A binder for this site on a NUDIX family hydrolase from an unclassified Neisseria faces a chemically mixed surface. Prolines, alanines and aromatic rings lie among arginines, histidines and a glutamate, so covering the nonpolar groups risks stripping water from polar groups that then need new partners. The starting design is a 78-residue minibinder with a helix and four strands. All structures and mutational effects described here come from computation, and none from experiment.

Target sequence: MTPADLPAFLSTLHRRAPCAALNARNFSMARHCAPFKEAAVLVGIIPDAAGARLLLTRRTDSLRHHGGQIAFPGGRQDPQDGGSHTATALREAAEEIHTPPESWQTFPPLAPFYTPAGYAVRPVPALHTGGTWRASPDEVAEIFLLPLATALNPANYRFRPLPQDPAVSVPALPYLHYDIWGLTAAVLYHIAQAAEAV

Starting binder sequence: SAREAVERAAREAAEAARRENTFELIYAHADGNDEDGSYSQTLLFLLSDGSVLFIYAYLDPDDDDDEVEVQVAREDFR

Computed backbone of the complex, before any changes:
Amino acid sequence: MTPADLPAFLSTLHRRAPCAALNARNFSMARHCAPFKEAAVLVGIIPDAAGARLLLTRRTDSLRHHGGQIAFPGGRQDPQDGGSHTATALREAAEEIHTPPESWQTFPPLAPFYTPAGYAVRPVPALHTGGTWRASPDEVAEIFLLPLATALNPANYRFRPLPQDPAVSVPALPYLHYDIWGLTAAVLYHIAQAAEAV
Amino acid sequence: SAREAVERAAREAAEAARRENTFELIYAHADGNDEDGSYSQTLLFLLSDGSVLFIYAYLDPDDDDDEVEVQVAREDFR
Repeated sequence: MTPADLPAFLSTLHRRAPCAALNARNFSMARHCAPFKEAAVLVGIIPDAAGARLLLTRRTDSLRHHGGQIAFPGGRQDPQDGGSHTATALREAAEEIHTPPESWQTFPPLAPFYTPAGYAVRPVPALHTGGTWRASPDEVAEIFLLPLATALNPANYRFRPLPQDPAVSVPALPYLHYDIWGLTAAVLYHIAQAAEAV
Repeated sequence: SAREAVERAAREAAEAARRENTFELIYAHADGNDEDGSYSQTLLFLLSDGSVLFIYAYLDPDDDDDEVEVQVAREDFR
């Protein structure tokens, strides 16, 4: 996948059905955790000459969390978003990493991924077009850039039992000192599978 | 309309895929912009045999193909 291929790839990514493993994960969540609240995340890709990077965050620790979770910028849909998951993703990114919406070329939202917390989360693919970013310390402890080539290589993924349904096996992506799992790893793995399909 | 076509295709796909099961709608979401003619609908059903049925139907006016596209997946759980 070259930077020149990204706009075409992202413009049709929403048409790619999840693989069987990801369907199994999502159906397990749906069966046990409905009804769902709407949410979106921004799958932000930073093009550069050395290769593209995915923008990820480590969430600020809180007394109610069990550690710095790795996530895309994003959050729960708000009435001001008018039902648009793209609007949700851009608004949350502006709040969390201080990117104005015009910093991103967005692409159609993907089909939802479900969480045990009762969210139907739509990933919104985006290309960074310029400007800077910085962490909002109330929400984000760290911003880091994951090489797209690392995320697109299925050999980098490890499959682990889903805790609430151990017969279902789900992807995780170890990277340096980070352990990317849950929703974030599921979305990354979907993109990797879509990129291998022709 | 794009909305009507997508909703009809999704309903038809759900009826065909449920076979002999009764089904309960457990998630529904629609997304679209009437001004550009795009529309999508996502449905999840819990079937009477315990399986989950996923339907995603969409129409994208920028596509060379102006037909409604429908994705169907069904997973059986014990």

Each mutant is made from the running best and compared with it. At the outset this is the starting design, which cannot be placed on the target with confidence.

The first mutant carries F77Q, in the binder's C-terminal loop, where Phe77 has no assignable contacts. On a quick assessment, the mutation seems neutral for predicted binding, and it is not kept. The pose stays uncertain, so little can be inferred from this exchange of a ring for an amide.

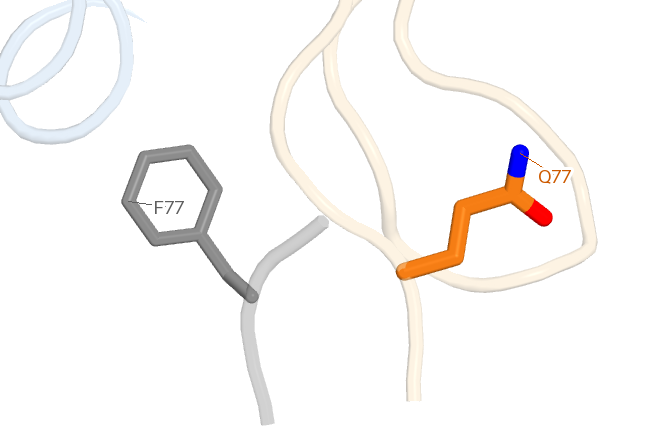
F77Q, with the old binder laid onto the new pose, the old side chain gray and the new one orange; target residues, blue in close-ups, are too distant to appear here. Dashes in these pictures mark polar contacts in a single prediction; some don't hold up in repeat predictions, and the text doesn't count them.

L46F replaces Leu46 of the binder's second strand, whose partners are likewise unknown, with a larger aromatic residue. For this binder, L46F is predicted to hinder binding. No reliable pose emerges to explain the loss.

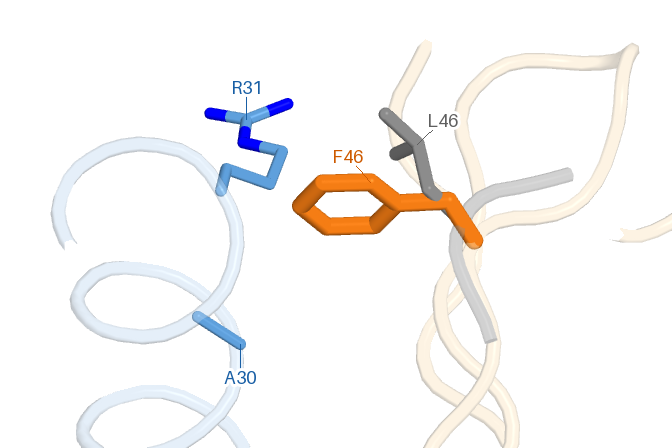
L46F, with target Ala30 and Arg31.

Y58W enlarges the ring of binder Tyr58, a third-strand residue with no established contacts, and removes its hydroxyl. The substitution reduces computed affinity for the target. With the complex still unresolved, neither change can be identified as the cause.

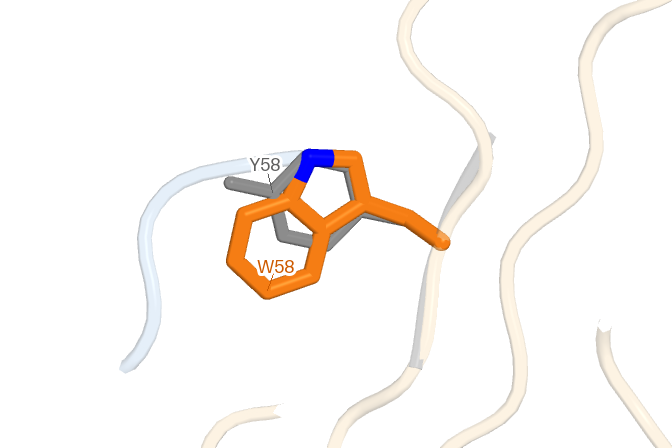
Y58W, with the old binder laid onto the new pose and no target residue near enough to draw.

E75I puts a branched hydrocarbon in place of Glu75, in the binder's C-terminal loop, where no partner can be assigned. Predicted binding is weakened relative to the running best. The mutation removes a negative charge, but the placement of Ile75 is too uncertain to interpret.

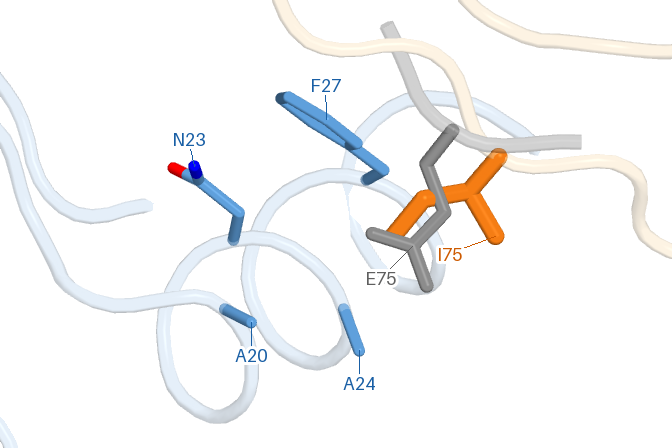
E75I, with target Ala20, Asn23, Ala24 and Phe27.

In the binder's first strand, Y27S trims Tyr27, also without defined contacts, to a small polar residue. At first look, Y27S seems to hurt modelled binding. Loss of aromatic surface is a possible reason, although there is no dependable pose to support it.

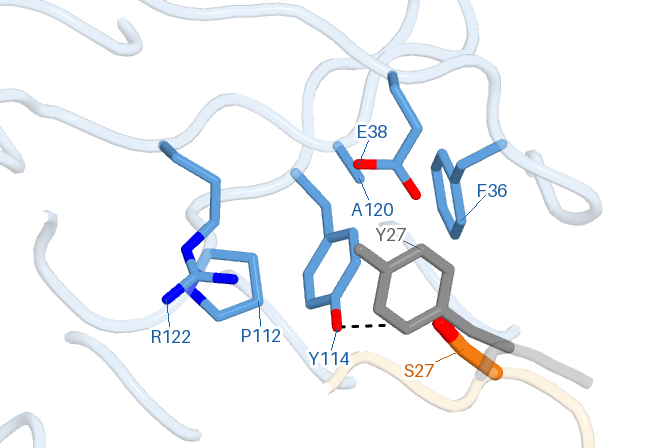
Y27S, with target Phe36, Glu38, Pro112, Tyr114, Ala120 and Arg122.

E75Y returns to binder Glu75, still without a known partner, and introduces an aromatic ring. In this binder, the mutation is expected to hinder binding. The pose remains doubtful, but the similar results for isoleucine and tyrosine suggest that the carboxylate is useful.

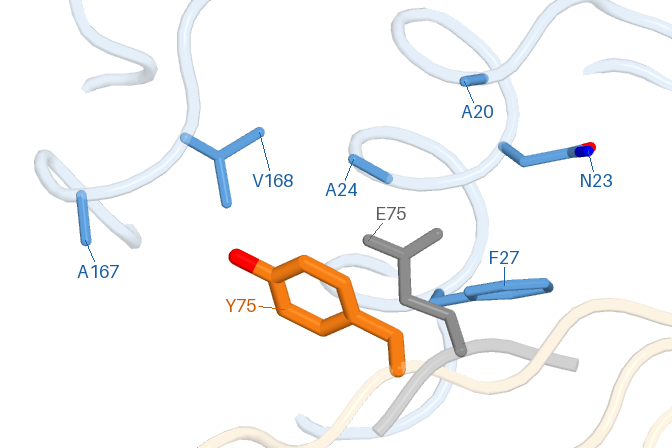
E75Y, with target Ala20, Asn23, Ala24, Phe27, Ala167 and Val168.

A73G removes the methyl group of Ala73, in the binder's fourth strand, whose contacts are undetermined. The substitution lowers predicted affinity. Glycine generally destabilizes strands, which may contribute, but the mutant yields no trustworthy contacts to examine.

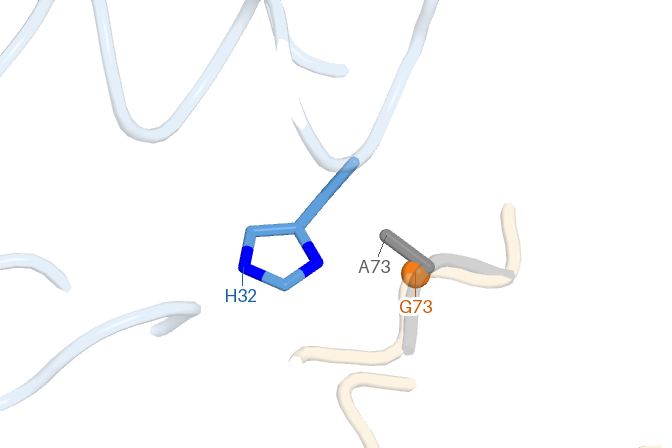
A73G, with the old binder laid onto the new pose and target His32 drawn.

V52M exchanges Val52 of the binder's third strand, which has no assignable partner, for a longer and more flexible nonpolar residue. Computed binding improves, and this mutant becomes the running best. The binder now takes a defined pose, with Met52 resting against target Phe27, Ala30 and Arg31. Methionine plausibly has the reach to fit a helical patch made of a ring, a methyl group and the aliphatic stem of an arginine.

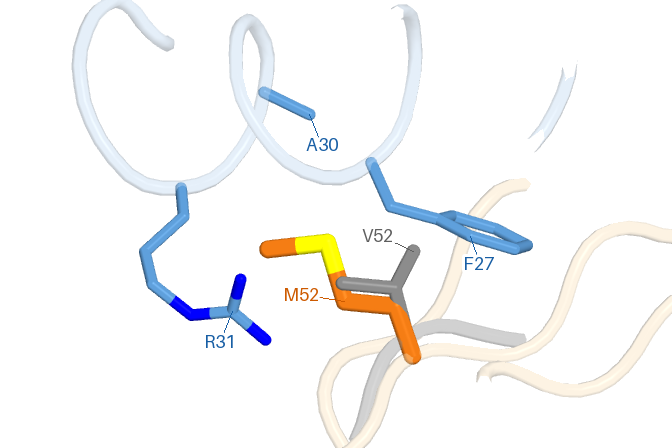
V52M, with target Phe27, Ala30 and Arg31.

On the Met52 background, S38V alters binder Ser38, a loop residue that makes no persistent contact with the target. A quick assessment suggests that it helps predicted binding greatly, and it is carried forward with V52M. Val38 lies against target His14 and Pro108. Elsewhere, binder Asp31 gains a salt bridge to target Arg122, while binder Leu44 and Phe54 meet target Ala30 and Ala17, respectively. A compact nonpolar group against two rings probably anchors the loop and helps the neighboring strands settle.

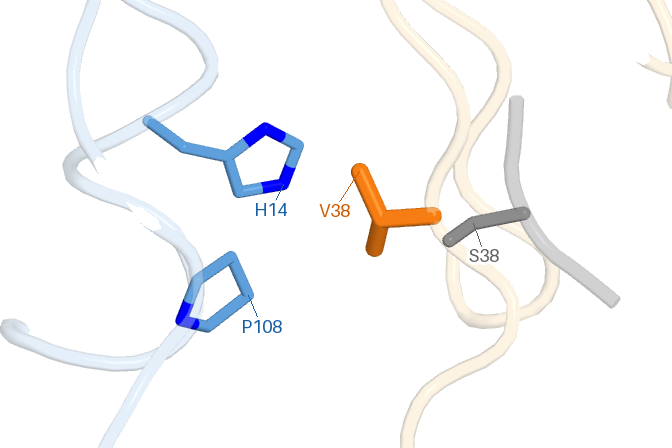
S38V, with target His14 and Pro108.

D31E adds a methylene to Asp31, the residue in the binder's first strand that pairs with target Arg122. For this binder, D31E is predicted to hinder binding severely. Glu31 gives up the salt bridge and instead lies against target His85, hydrogen bonding to its backbone and side chain. Binder Val38 loses both its partners, and binder Phe54 leaves target Ala17. Since the charge is conserved, the extra length is the likely problem, perhaps because accommodating it shifts the binder.

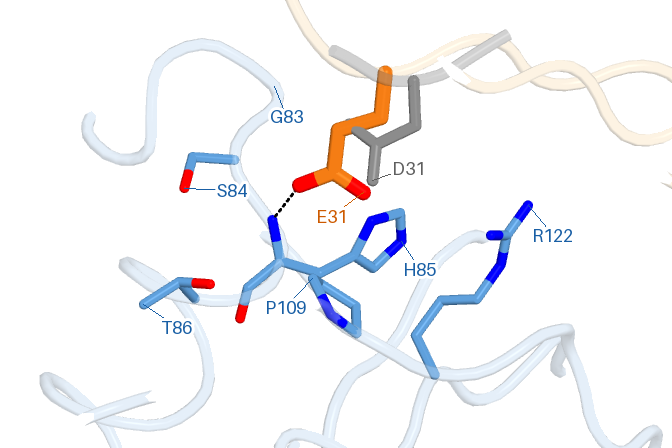
D31E, with target Gly83, Ser84, His85, Thr86, Pro109 and Arg122.

V38D places a carboxylate where binder Val38 touches target His14 and Pro108. The substitution sharply reduces modelled affinity. Asp38 finds no lasting partner, binder Phe54 parts from target Ala17 and Pro18, and binder Tyr56 loses its hydrogen bond to the backbone of target His14. A new salt bridge from binder Asp63 to target Arg15 does not compensate. Neither serine nor aspartate holds the patch that valine covers, probably because both are better satisfied in water.

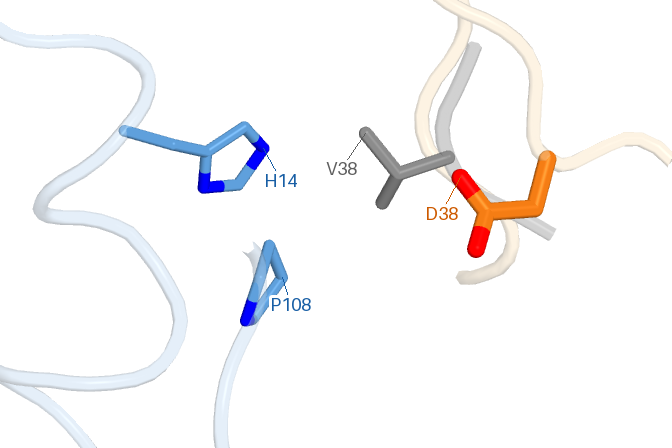
V38D, with target His14 and Pro108.

R11E reverses the charge of Arg11, which sits in the binder's helix and has no regular contact with the target. Predicted binding is essentially unchanged, and the running best is retained. Glu11 also fails to engage the target, consistent with a position outside the interface.

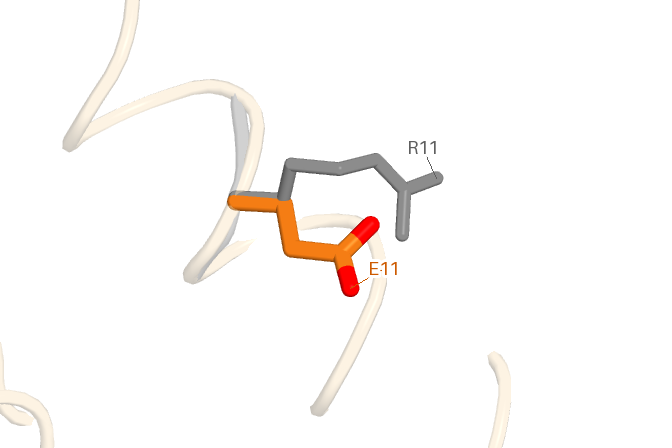
R11E, with no target residue near enough to draw.

T42Y introduces a large ring at Thr42, in the binder's second strand, which sits against target Pro112. On first inspection, T42Y seems to hurt computed binding badly. Tyr42 touches target Ala111 as well as Pro112, and binder Tyr56 and Ala73 gain contacts with target Arg15 and Asn23, respectively. However, binder His29 separates from target Glu38, and binder Val38 from target His14 and Pro108. The ring may act as a wedge, adding local contact while displacing more useful packing.

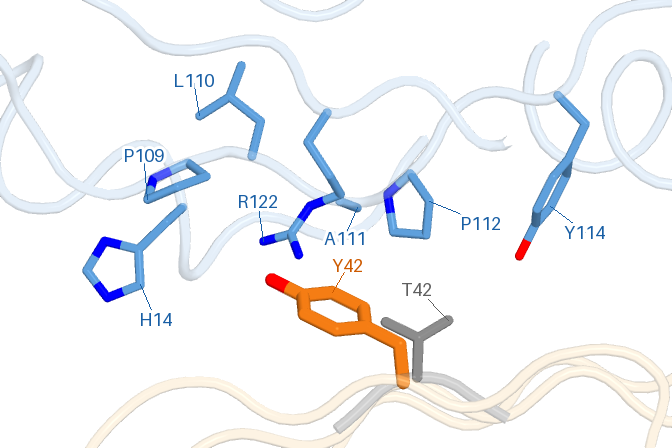
T42Y, with target His14, Pro109, Leu110, Ala111, Pro112, Tyr114 and Arg122.

D60Y changes binder Asp60, a loop residue that touches and hydrogen bonds to target His14 and forms a salt bridge with target Arg15. In this binder, the mutation is expected to hinder binding strongly. Tyr60 still leans on His14 but makes neither polar interaction. Binder Val38 loses target His14, and binder Phe54 moves from target Ala17 and Pro18 to Pro112. New links from binder Asp31 to target His85 and from binder Glu69 to target Arg15 do not offset this. A short carboxylate appears well suited to engaging the adjacent histidine and arginine at once.

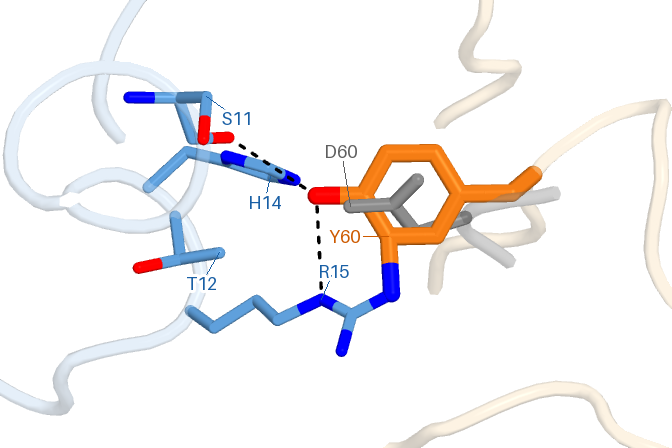
D60Y, with target Ser11, Thr12, His14 and Arg15.

L53W enlarges Leu53, in the binder's third strand, which only grazes target Phe27. The substitution greatly reduces predicted affinity, and the binder can no longer be placed reliably. So marginal a contact does not explain the result. Because consecutive strand residues point in opposite directions, the indole may face away from binder Met52 and disturb the binder's own packing.

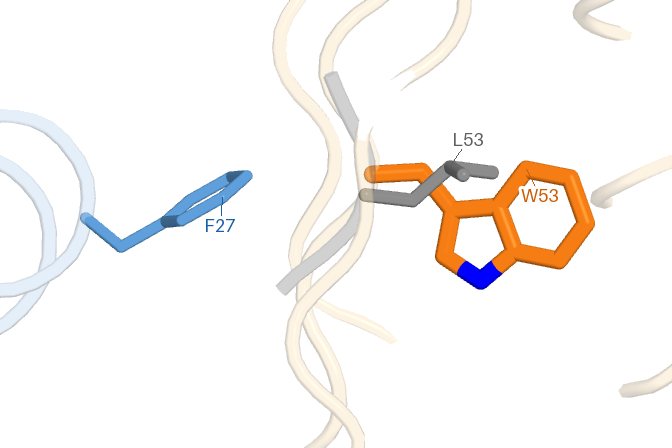
L53W, with target Phe27.

E75Q converts binder Glu75 to its amide. In the running best, this glutamate lies against target Phe27 and forms a salt bridge with target Arg31. Modelled binding is weakened by the mutation. Gln75 keeps the contact with Phe27 but loses the salt bridge. As the shape is nearly preserved, charge is the likely cause, a reading that also fits the earlier isoleucine and tyrosine mutants despite their uncertain poses.

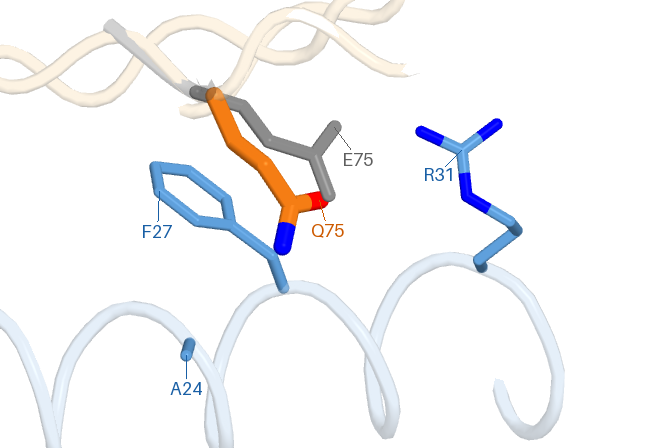
E75Q, with target Ala24, Phe27 and Arg31.

H29D puts an acidic residue in place of His29, in the binder's first strand, which touches target Glu38 and His85. A quick assessment indicates that H29D helps predicted binding, and the mutant becomes the running best. Asp29 keeps both contacts and forms a salt bridge with target Arg122. Binder Asp31 releases that arginine and turns to target His85, hydrogen bonding to its backbone and side chain. There are apparent costs: Asp29 lies near the like charge of target Glu38, binder Tyr27 loses its hydrogen bond to that glutamate, and binder Leu44 leaves target Phe27. Giving Arg122 and His85 an aspartate each presumably outweighs them.

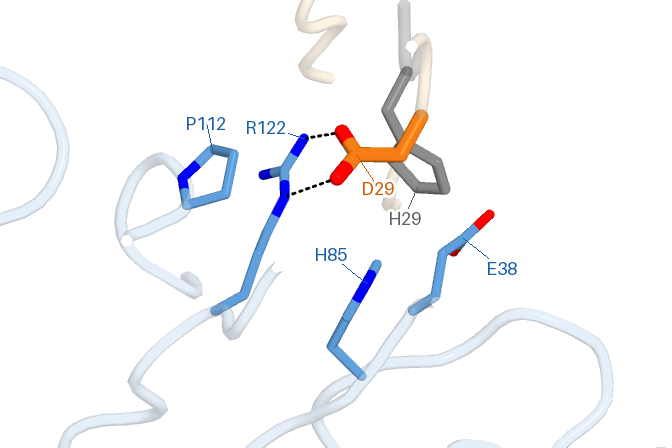
H29D, with target Glu38, His85, Pro112 and Arg122.

The best design overall combines V52M, S38V and H29D. Its interface is modelled with confidence, and its predicted binding is far better than that of the starting design.

Final binder sequence: SAREAVERAAREAAEAARRENTFELIYADADGNDEDGVYSQTLLFLLSDGSMLFIYAYLDPDDDDDEVEVQVAREDFR

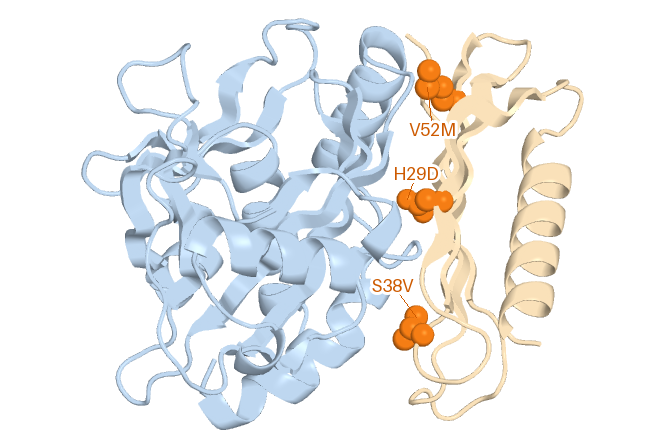
The final complex, with the target pale blue, the binder pale orange and the side chains introduced by V52M, S38V and H29D as orange spheres.

For this target, the predictions favor a sheet that presents nonpolar side chains of suitable size, supported by well-placed acids. Binder position 52 is best served by a long, flexible hydrophobic residue against target Phe27, Ala30 and Arg31, and position 38 by a compact one against target His14 and Pro108. Aromatic residues extend the modelled interface, with binder Tyr27 on target Phe36, Glu38, Tyr114 and Ala120, binder Phe54 on target Phe27 and Pro112, and binder Tyr56 and Tyr58 around target His14. Their individual contributions are less certain, as none is varied in a well-defined complex.

The favored acids face the target's arginines and histidines. On the binder, Asp29 pairs with target Arg122, Asp31 with target His85, Asp60 with target His14 and Arg15, and Glu75 with target Arg31. Reaching His85 is not sufficient in itself, since glutamate at position 31 does so in a mutant that loses the Arg122 bridge and the Val38 packing.

The predictions argue against lengthening the acid at binder position 31, removing the charge at 60 or 75, placing a polar residue at 38, or introducing a bulky ring at 42 or 53. They favor mutations that add an interaction while preserving the main existing ones: every large predicted loss that retains a defined pose also disrupts the packing of binder position 38 against the target.